# Side-chain replacements in a minibinder against a Rhodococcus DUF4247 protein

Our target was a DUF4247 domain-containing protein from Rhodococcus.

Target sequence: MIGAALLATPACGSQARDHIADTYEYRGTSGDIDTYYSPDPVGTTVSRIVAEDEPAARQADGGNEYLRYDDDIVTVGAAPEGGSTITVEDLDGRYSSGGFVFLGPGFTPGSPAAGNPAGGSGSAK

Starting minibinder: SEDRKKMFYILLKIIQKIGEIDEEYKEFAEEFKELDYNKFNPKNLAISILKQARKAIELGVMTEEEFDKMAEDAGMPLSKILKYLQ

Predicted complex (target, then binder):
Amino acid sequence: MIGAALLATPACGSQARDHIADTYEYRGTSGDIDTYYSPDPVGTTVSRIVAEDEPAARQADGGNEYLRYDDDIVTVGAAPEGGSTITVEDLDGRYSSGGFVFLGPGFTPGSPAAGNPAGGSGSAK
Amino acid sequence: SEDRKKMFYILLKIIQKIGEIDEEYKEFAEEFKELDYNKFNPKNLAISILKQARKAIELGVMTEEEFDKMAEDAGMPLSKILKYLQ
Repeated sequence: MIGAALLATPACGSQARDHIADTYEYRGTSGDIDTYYSPDPVGTTVSRIVAEDEPAARQADGGNEYLRYDDDIVTVGAAPEGGSTITVEDLDGRYSSGGFVFLGPGFTPGSPAAGNPAGGSGSAK
Repeated sequence: SEDRKKMFYILLKIIQKIGEIDEEYKEFAEEFKELDYNKFNPKNLAISILKQARKAIELGVMTEEEFDKMAEDAGMPLSKILKYLQ
């Protein structure tokens, strides 16, 4: 079985999304939203994610932390059992219909991220 | 459609009020006004109006009475906005 990567190229897409998928317990997917679990508190979990990949915009609201990346939004909030719930969704869904505008600057739909033009409506590919 | 348009412009006005004291919000307002209100979900607009109005009131750039009048004058009194959250 092949055990070594021949290329050490950056992954296409979000480094934060890959880090989250590799690091935290997957809890399921609903629509385009992937959910993970961290045993750490929200602040600690956010600090670890940010240390791995600095977001383009960051905002706290209502006990949740929102991290907007070029292609994704990551939300970290308290889990009912303790620790944190992490959700990851791309910018083509709720983001594109104004679902995160309440967070203020940096969460405007259609705004171009560095090097990545905004998608159209929803799941258009 | 008319309600979506009215709510979009209420939200823009609130963002502009915050932008009087916050440079990031000033830039946010300039980006926001160029967006197509037809692409916005009305519930998302209602949520955003209420949260941004609360921020504006907490910052002291707007009073609750001023928000009520702004919404009333635009044809979207608070009671009507709240129906989109139900």

Every structure and every effect on binding here was predicted by computer, not measured.

## Gln52Leu

Applied to the starting binder, Gln52Leu was predicted to be highly beneficial for binding. In the binder's third helix, Gln52 had hydrogen-bonded to the backbone of target Phe102. Leucine packed against that residue instead, and binder Tyr25, Asn44 and Ser48 gained contacts too. A nonpolar partner apparently suited the aromatic ring better. This variant became our reference, the design to beat.

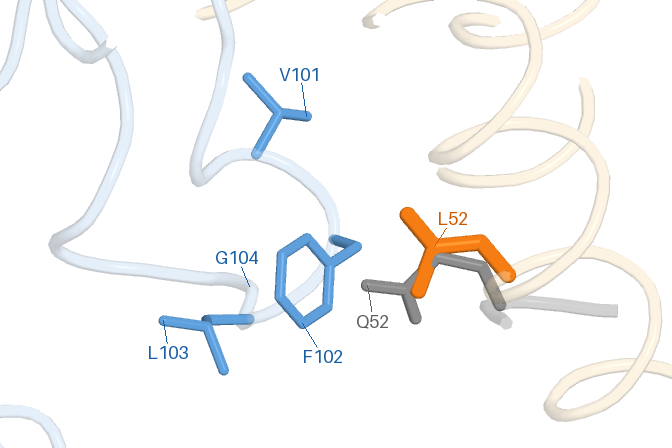
Gln52Leu near target Val101 and Phe102, with the old side chain gray, the new one orange and target residues blue. In every panel, a dashed line is a polar contact in that particular model; the text follows the consensus of the predictions, so the two can differ.

## Leu11Val, Tyr25Thr and Phe28Met

Versus the reference, the variant with Leu11Val, Tyr25Thr and Phe28Met was probably an equally good binder. Position 11, in the first helix, only grazed target Val101 either way. In the second helix, Thr25 gave up tyrosine's packing on target Gly104 and Pro105, while Met28 traded target Thr108 for Val101. Binder Ser48 also lost its hydrogen bond. Gains and losses may have cancelled, and the reference stayed.

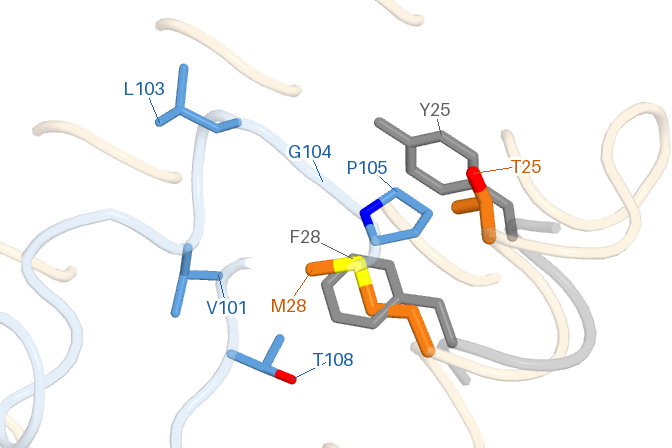
Phe28Met and Tyr25Thr beside target Val101, Gly104, Pro105 and Thr108.

## Lys51Met

For predicted binding, Lys51Met was very harmful. From the third helix, lysine had done double duty, packing on target Phe102 and forming a salt bridge with target Asp61. Methionine preserved the packing but had no charge to offer, so the missing salt bridge was the likely cause. We kept lysine.

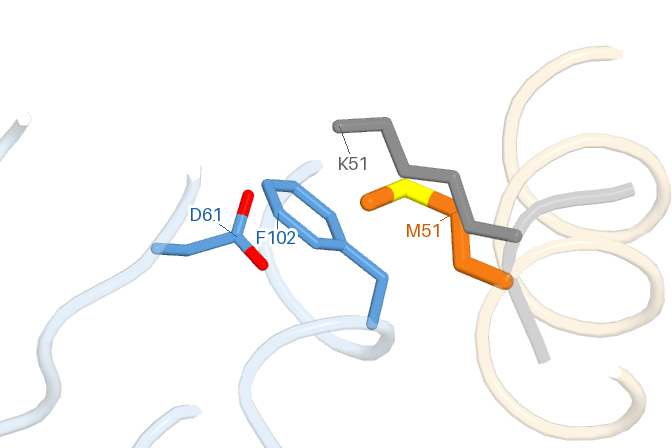
Lys51Met with target Asp61 and Phe102.

## Tyr25Val

Tyr25Val, in the binder's second helix, greatly weakened predicted binding. The tyrosine ring had lain against target Gly104 and Pro105, whereas valine made no lasting contact. Glycine and proline offer good surfaces for a flat ring, and valine was presumably too short to reach them. Tyrosine stayed.

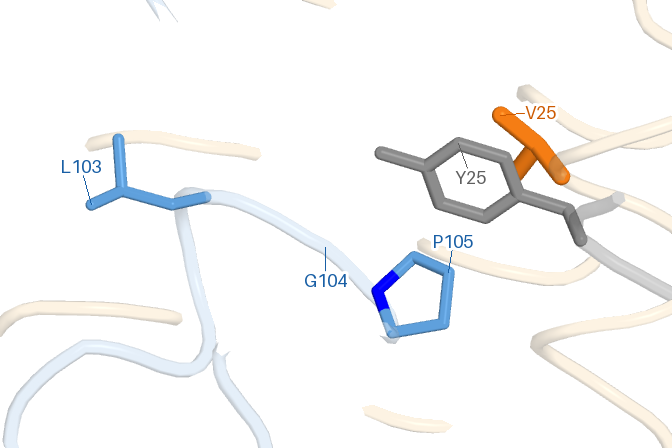
Tyr25Val beside target Leu103, Gly104 and Pro105.

## Asn44Gln

Applied to the reference, Asn44Gln was predicted to be detrimental. In the third helix, Asn44 had hydrogen-bonded to target Ser97 and packed on Gly98 and Gly99. Glutamine retained only the Gly99 contact, and binder Ser48 lost its hydrogen bond to target Phe102. The extra methylene probably misplaced the amide without supplying much surface in return, and we set the variant aside.

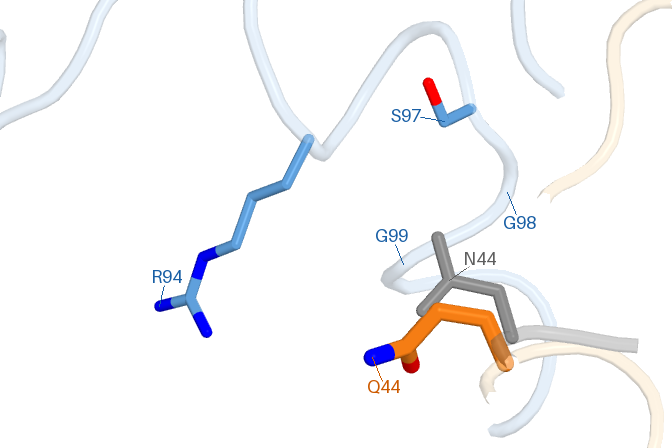
Asn44Gln near target Arg94, Ser97, Gly98 and Gly99.

## Glu24Val

Versus the reference, the Glu24Val variant was probably the weaker binder. Yet valine, in the second helix, packed on target Pro105, which glutamate had only brushed. The contacts did not explain this result, a reminder that added packing need not help. Glutamate remained.

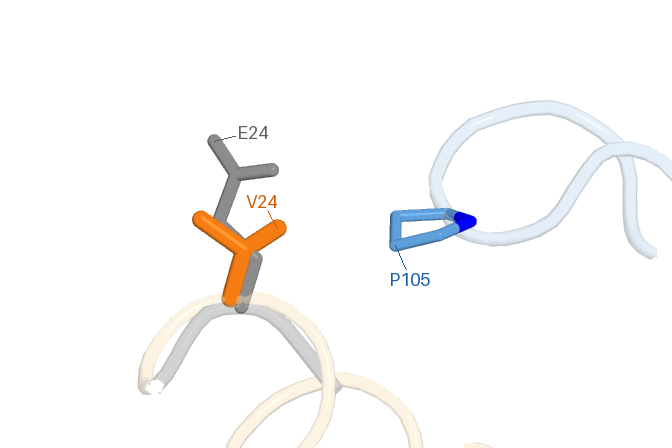
Glu24Val next to target Pro105.

## Tyr25Glu, Phe28Val and Leu52Val

For predicted binding, combining Tyr25Glu, Phe28Val and Leu52Val was very harmful. Glu25 hardly reached target Gly104 and Pro105. Val28 held on to Pro105 but lost Gly104 and Thr108, while Val52 still packed on target Phe102. Thinner coverage of the target's loop was a plausible cause, although we could not apportion the blame. None was carried forward.

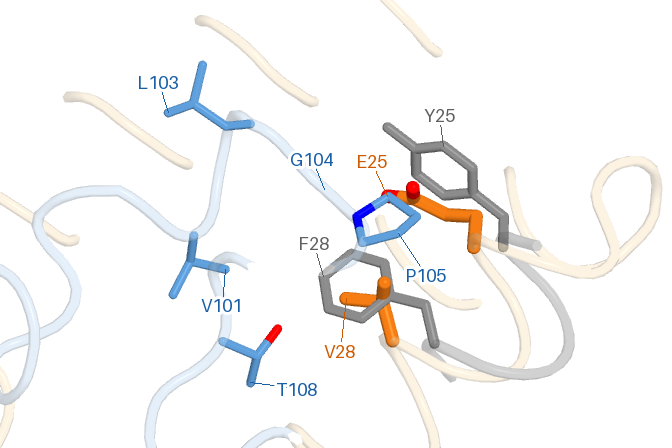
Phe28Val and Tyr25Glu facing target Gly104, Pro105 and Thr108.

## Phe28Met

Phe28Met, now on its own in the second helix, strengthened predicted binding. Methionine kept the packing on target Gly104 and Pro105 and let go of Thr108, so the contacts alone did not explain the gain. Perhaps its flexible chain fitted the loop more comfortably than a rigid ring. That benefit may also have masked a cost of Tyr25Thr earlier. This became the reference.

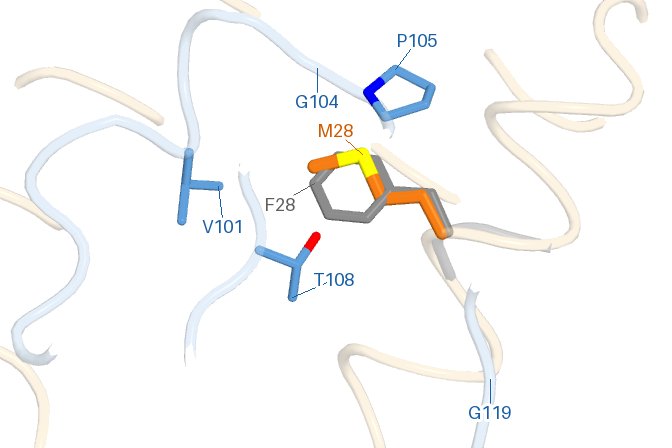
Phe28Met near target Val101, Gly104, Pro105 and Thr108, with the old binder laid onto the new pose.

## Leu52Asp

Applied to this binder, Leu52Asp was predicted to be severely detrimental. Leucine had packed on target Phe102, but aspartate scarcely touched it. A short, charged side chain is a poor partner for the face of an aromatic ring, which fitted our earlier inference that this site preferred nonpolar contact. We retained leucine.

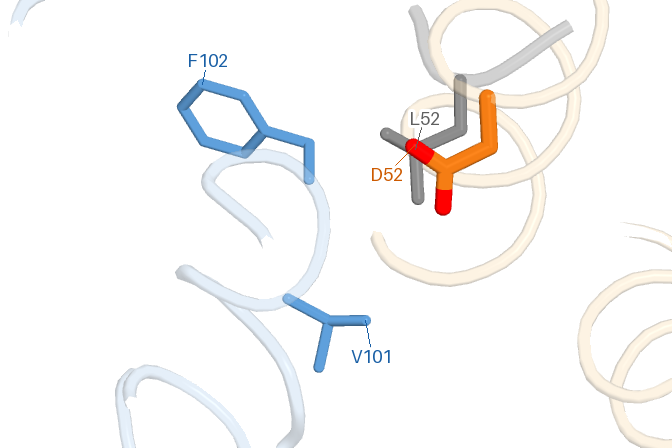
Leu52Asp beside target Val101 and Phe102.

## Ile14Val

Versus the reference, the Ile14Val variant probably bound about equally well. Neither side chain at this first-helix position made sustained contact with the target, and the binder seemed to tolerate losing a methyl group. The reference was unchanged.

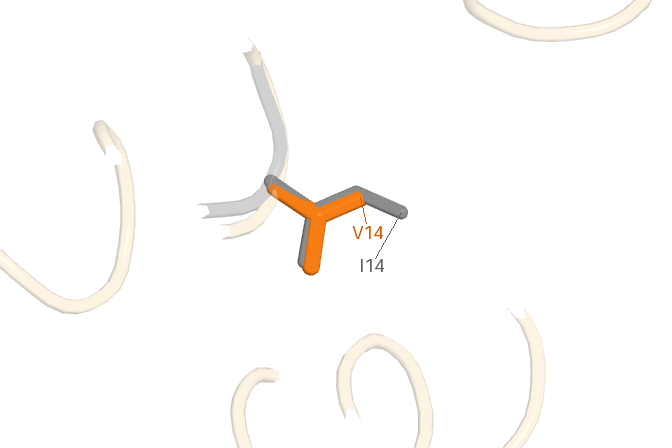
Ile14Val, with no target residue close enough to be drawn.

## Glu30Lys

For predicted binding, Glu30Lys was inconsequential. It reversed a charge in the second helix, but neither residue engaged the target consistently. Neighbouring binder Glu31 gained a hydrogen bond to target Thr108, with no evident benefit, and we kept Glu30.

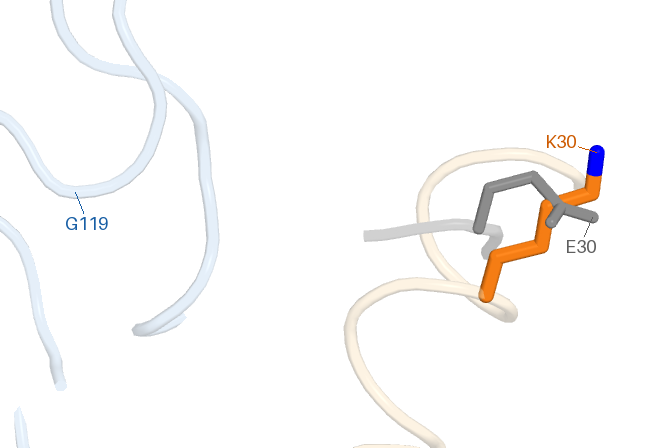
Glu30Lys with target Gly119.

## Tyr25Leu, Glu31Trp and Lys51Arg

Together, Tyr25Leu, Glu31Trp and Lys51Arg greatly weakened predicted binding. In the second helix, Trp31 spread over target Pro105, Thr108, Gly110, Ser111 and Pro112, where glutamate had made only glancing contact. Arg51 preserved both the Asp61 salt bridge and the Phe102 packing. Leu25, however, lost target Gly104 and only skimmed Pro105.

Given the Tyr25Val result, the missing tyrosine was a natural suspect, but the other replacements could have contributed. The reference stood.

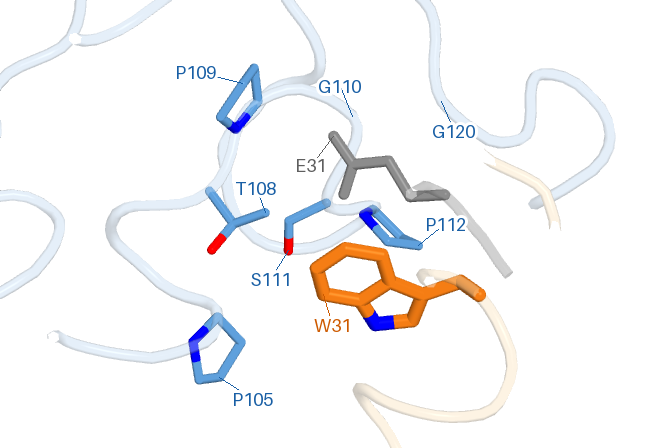
Glu31Trp along the target loop, including Pro105, Thr108, Gly110, Ser111 and Pro112.

## Glu27Asn

Applied to the reference, Glu27Asn was predicted to be neutral. This second-helix position had no persistent target contact before or after, so its charge apparently mattered little. The hydrogen bond from binder Glu31 to target Thr108 appeared again, still without a clear gain. We did not adopt the replacement.

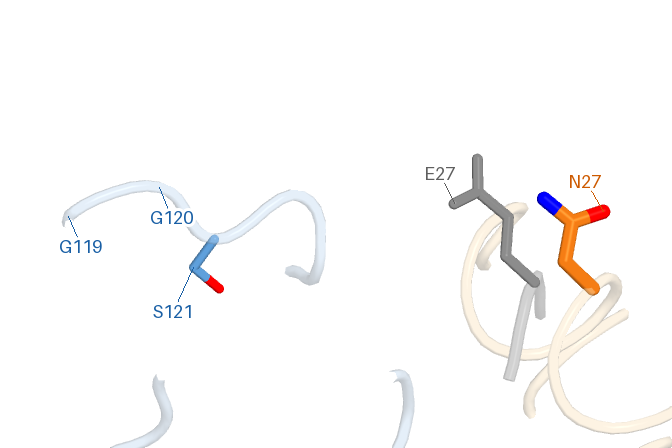
Glu27Asn with target Gly119, Gly120 and Ser121.

## Phe40Met

Versus the reference, the Phe40Met variant was probably just as good a binder. From the loop before the third helix, phenylalanine had packed on target Gly98 and Pro109. Methionine settled on Ser97 instead, while binder Met28 picked up target Val101. This looked like an even exchange, suggesting that the ring was dispensable, and the reference stayed.

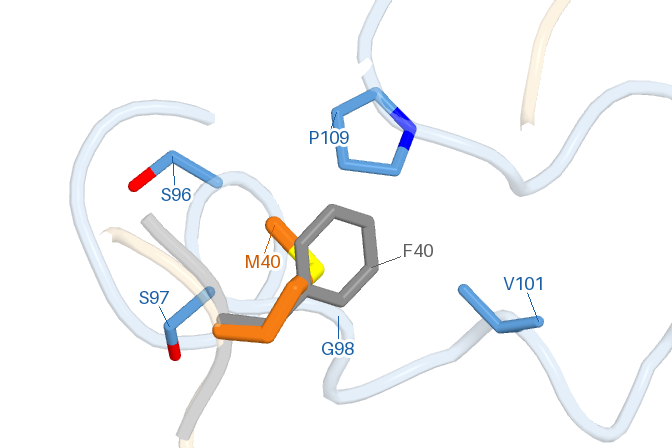
Phe40Met near target Ser97, Gly98, Val101 and Pro109.

## Lys39His

For predicted binding, Lys39His made no real difference. Both side chains, in that same binder loop, only brushed target Ser96 and Ser97. Such marginal contact probably left little to gain or lose, and lysine remained.

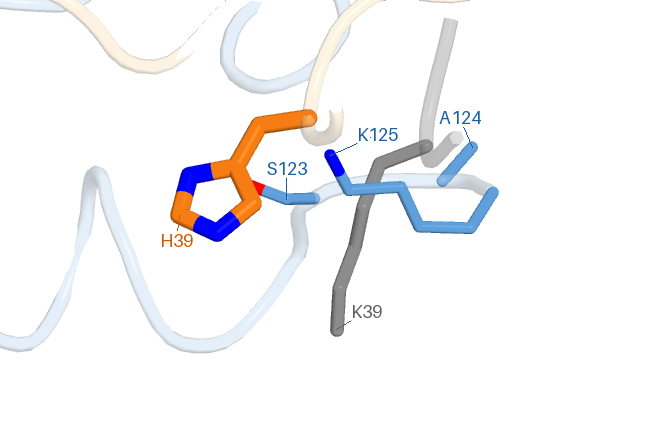
Lys39His with target Ser123, Ala124 and Lys125.

## Glu31Gln, Phe40Leu and Asn44Tyr

Glu31Gln, Phe40Leu and Asn44Tyr together strengthened predicted binding. Gln31 stayed at the fringe, and Leu40 moved from target Gly98 and Pro109 to Ser97, much as methionine had. Tyr44 gave up asparagine's hydrogen bonds but packed across target Arg94, Ser97, Gly98 and Gly99. Binder Phe32 also reached target Thr108.

Glycines leave the backbone exposed, so a broad ring might repay the lost hydrogen bonds where glutamine had not. Still, no variant isolated Tyr44, and the credit belonged to the combination. All three entered the new reference.

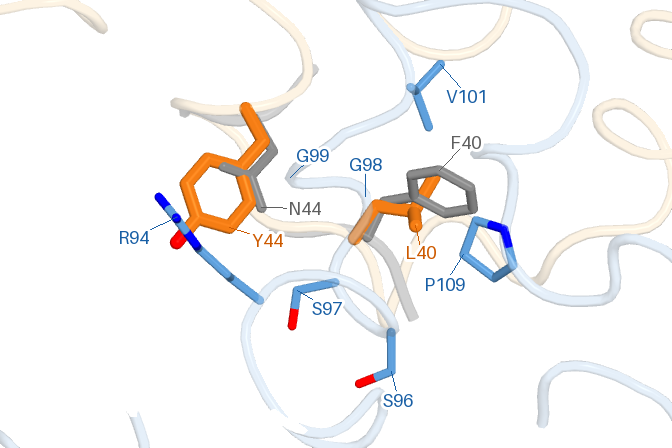
Asn44Tyr and Phe40Leu beside target Arg94, Ser97, Gly98, Gly99 and Pro109.

## Leu11Ala, Glu24Gly and Ser48Ala

Applied together, Leu11Ala, Glu24Gly and Ser48Ala were predicted to be neutral. Ala11 lost a faint contact with target Val101, and Gly24 loosened the contact with Pro105. In the third helix, Ala48 still packed on target Val101 and Phe102 but lacked serine's hydrogen bond to the Phe102 backbone.

Elsewhere, binder Ile47 touched Phe102 as Leu52 withdrew, and binder Gln31 hydrogen-bonded to target Ser111. These shifts may have balanced out, and we kept the reference.

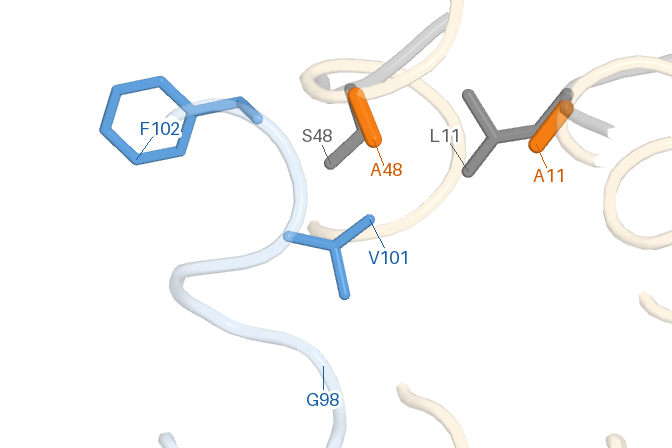
Ser48Ala and Leu11Ala near target Gly98, Val101 and Phe102.

## The final design

The best design carried Gln52Leu, Phe28Met, Glu31Gln, Phe40Leu and Asn44Tyr. It was predicted to bind far better than the starting design, with a confidently modelled interface.

Final sequence: SEDRKKMFYILLKIIQKIGEIDEEYKEMAEQFKELDYNKLNPKYLAISILKLARKAIELGVMTEEEFDKMAEDAGMPLSKILKYLQ

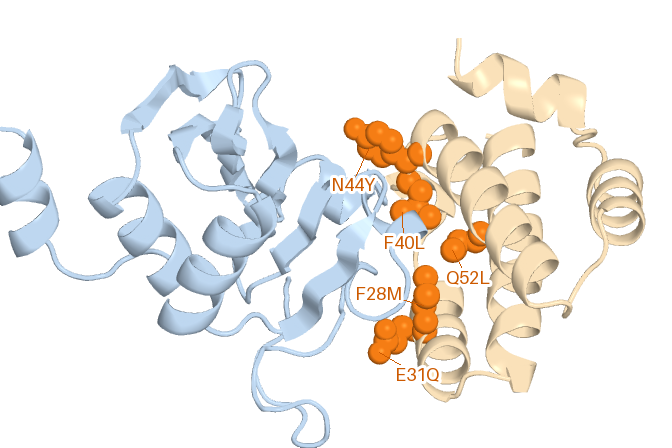
The final complex, with the target pale blue, the binder pale orange and side chains that differ from the start as orange spheres.

## What this target wanted from a binder

Around target Phe102, the predictions favored nonpolar packing from binder Leu52, alongside Lys51, whose positive charge paired with target Asp61. Over target Gly104 and Pro105, they favored the ring of Tyr25 and the flexible chain of Met28.

Along target Arg94 and Ser97 to Gly99, they favored Tyr44 and Leu40, tested in company with Gln31, while binder Asn41 kept a backbone hydrogen bond to Ser97. Binder Phe32 and the small Ser48 added packing on target Val101, although the serine's hydrogen bond appeared dispensable in the combination tested.

The predictions argued against removing the charge at binder position 51, shrinking Tyr25, or placing aspartate at 52, glutamine at 44 or valine at 24. Replacements at the peripheral positions 14, 27, 30 and 39 changed little. Above all, the predictions favored side chains matched to these particular patches, since a larger contact area alone did not guarantee an improvement.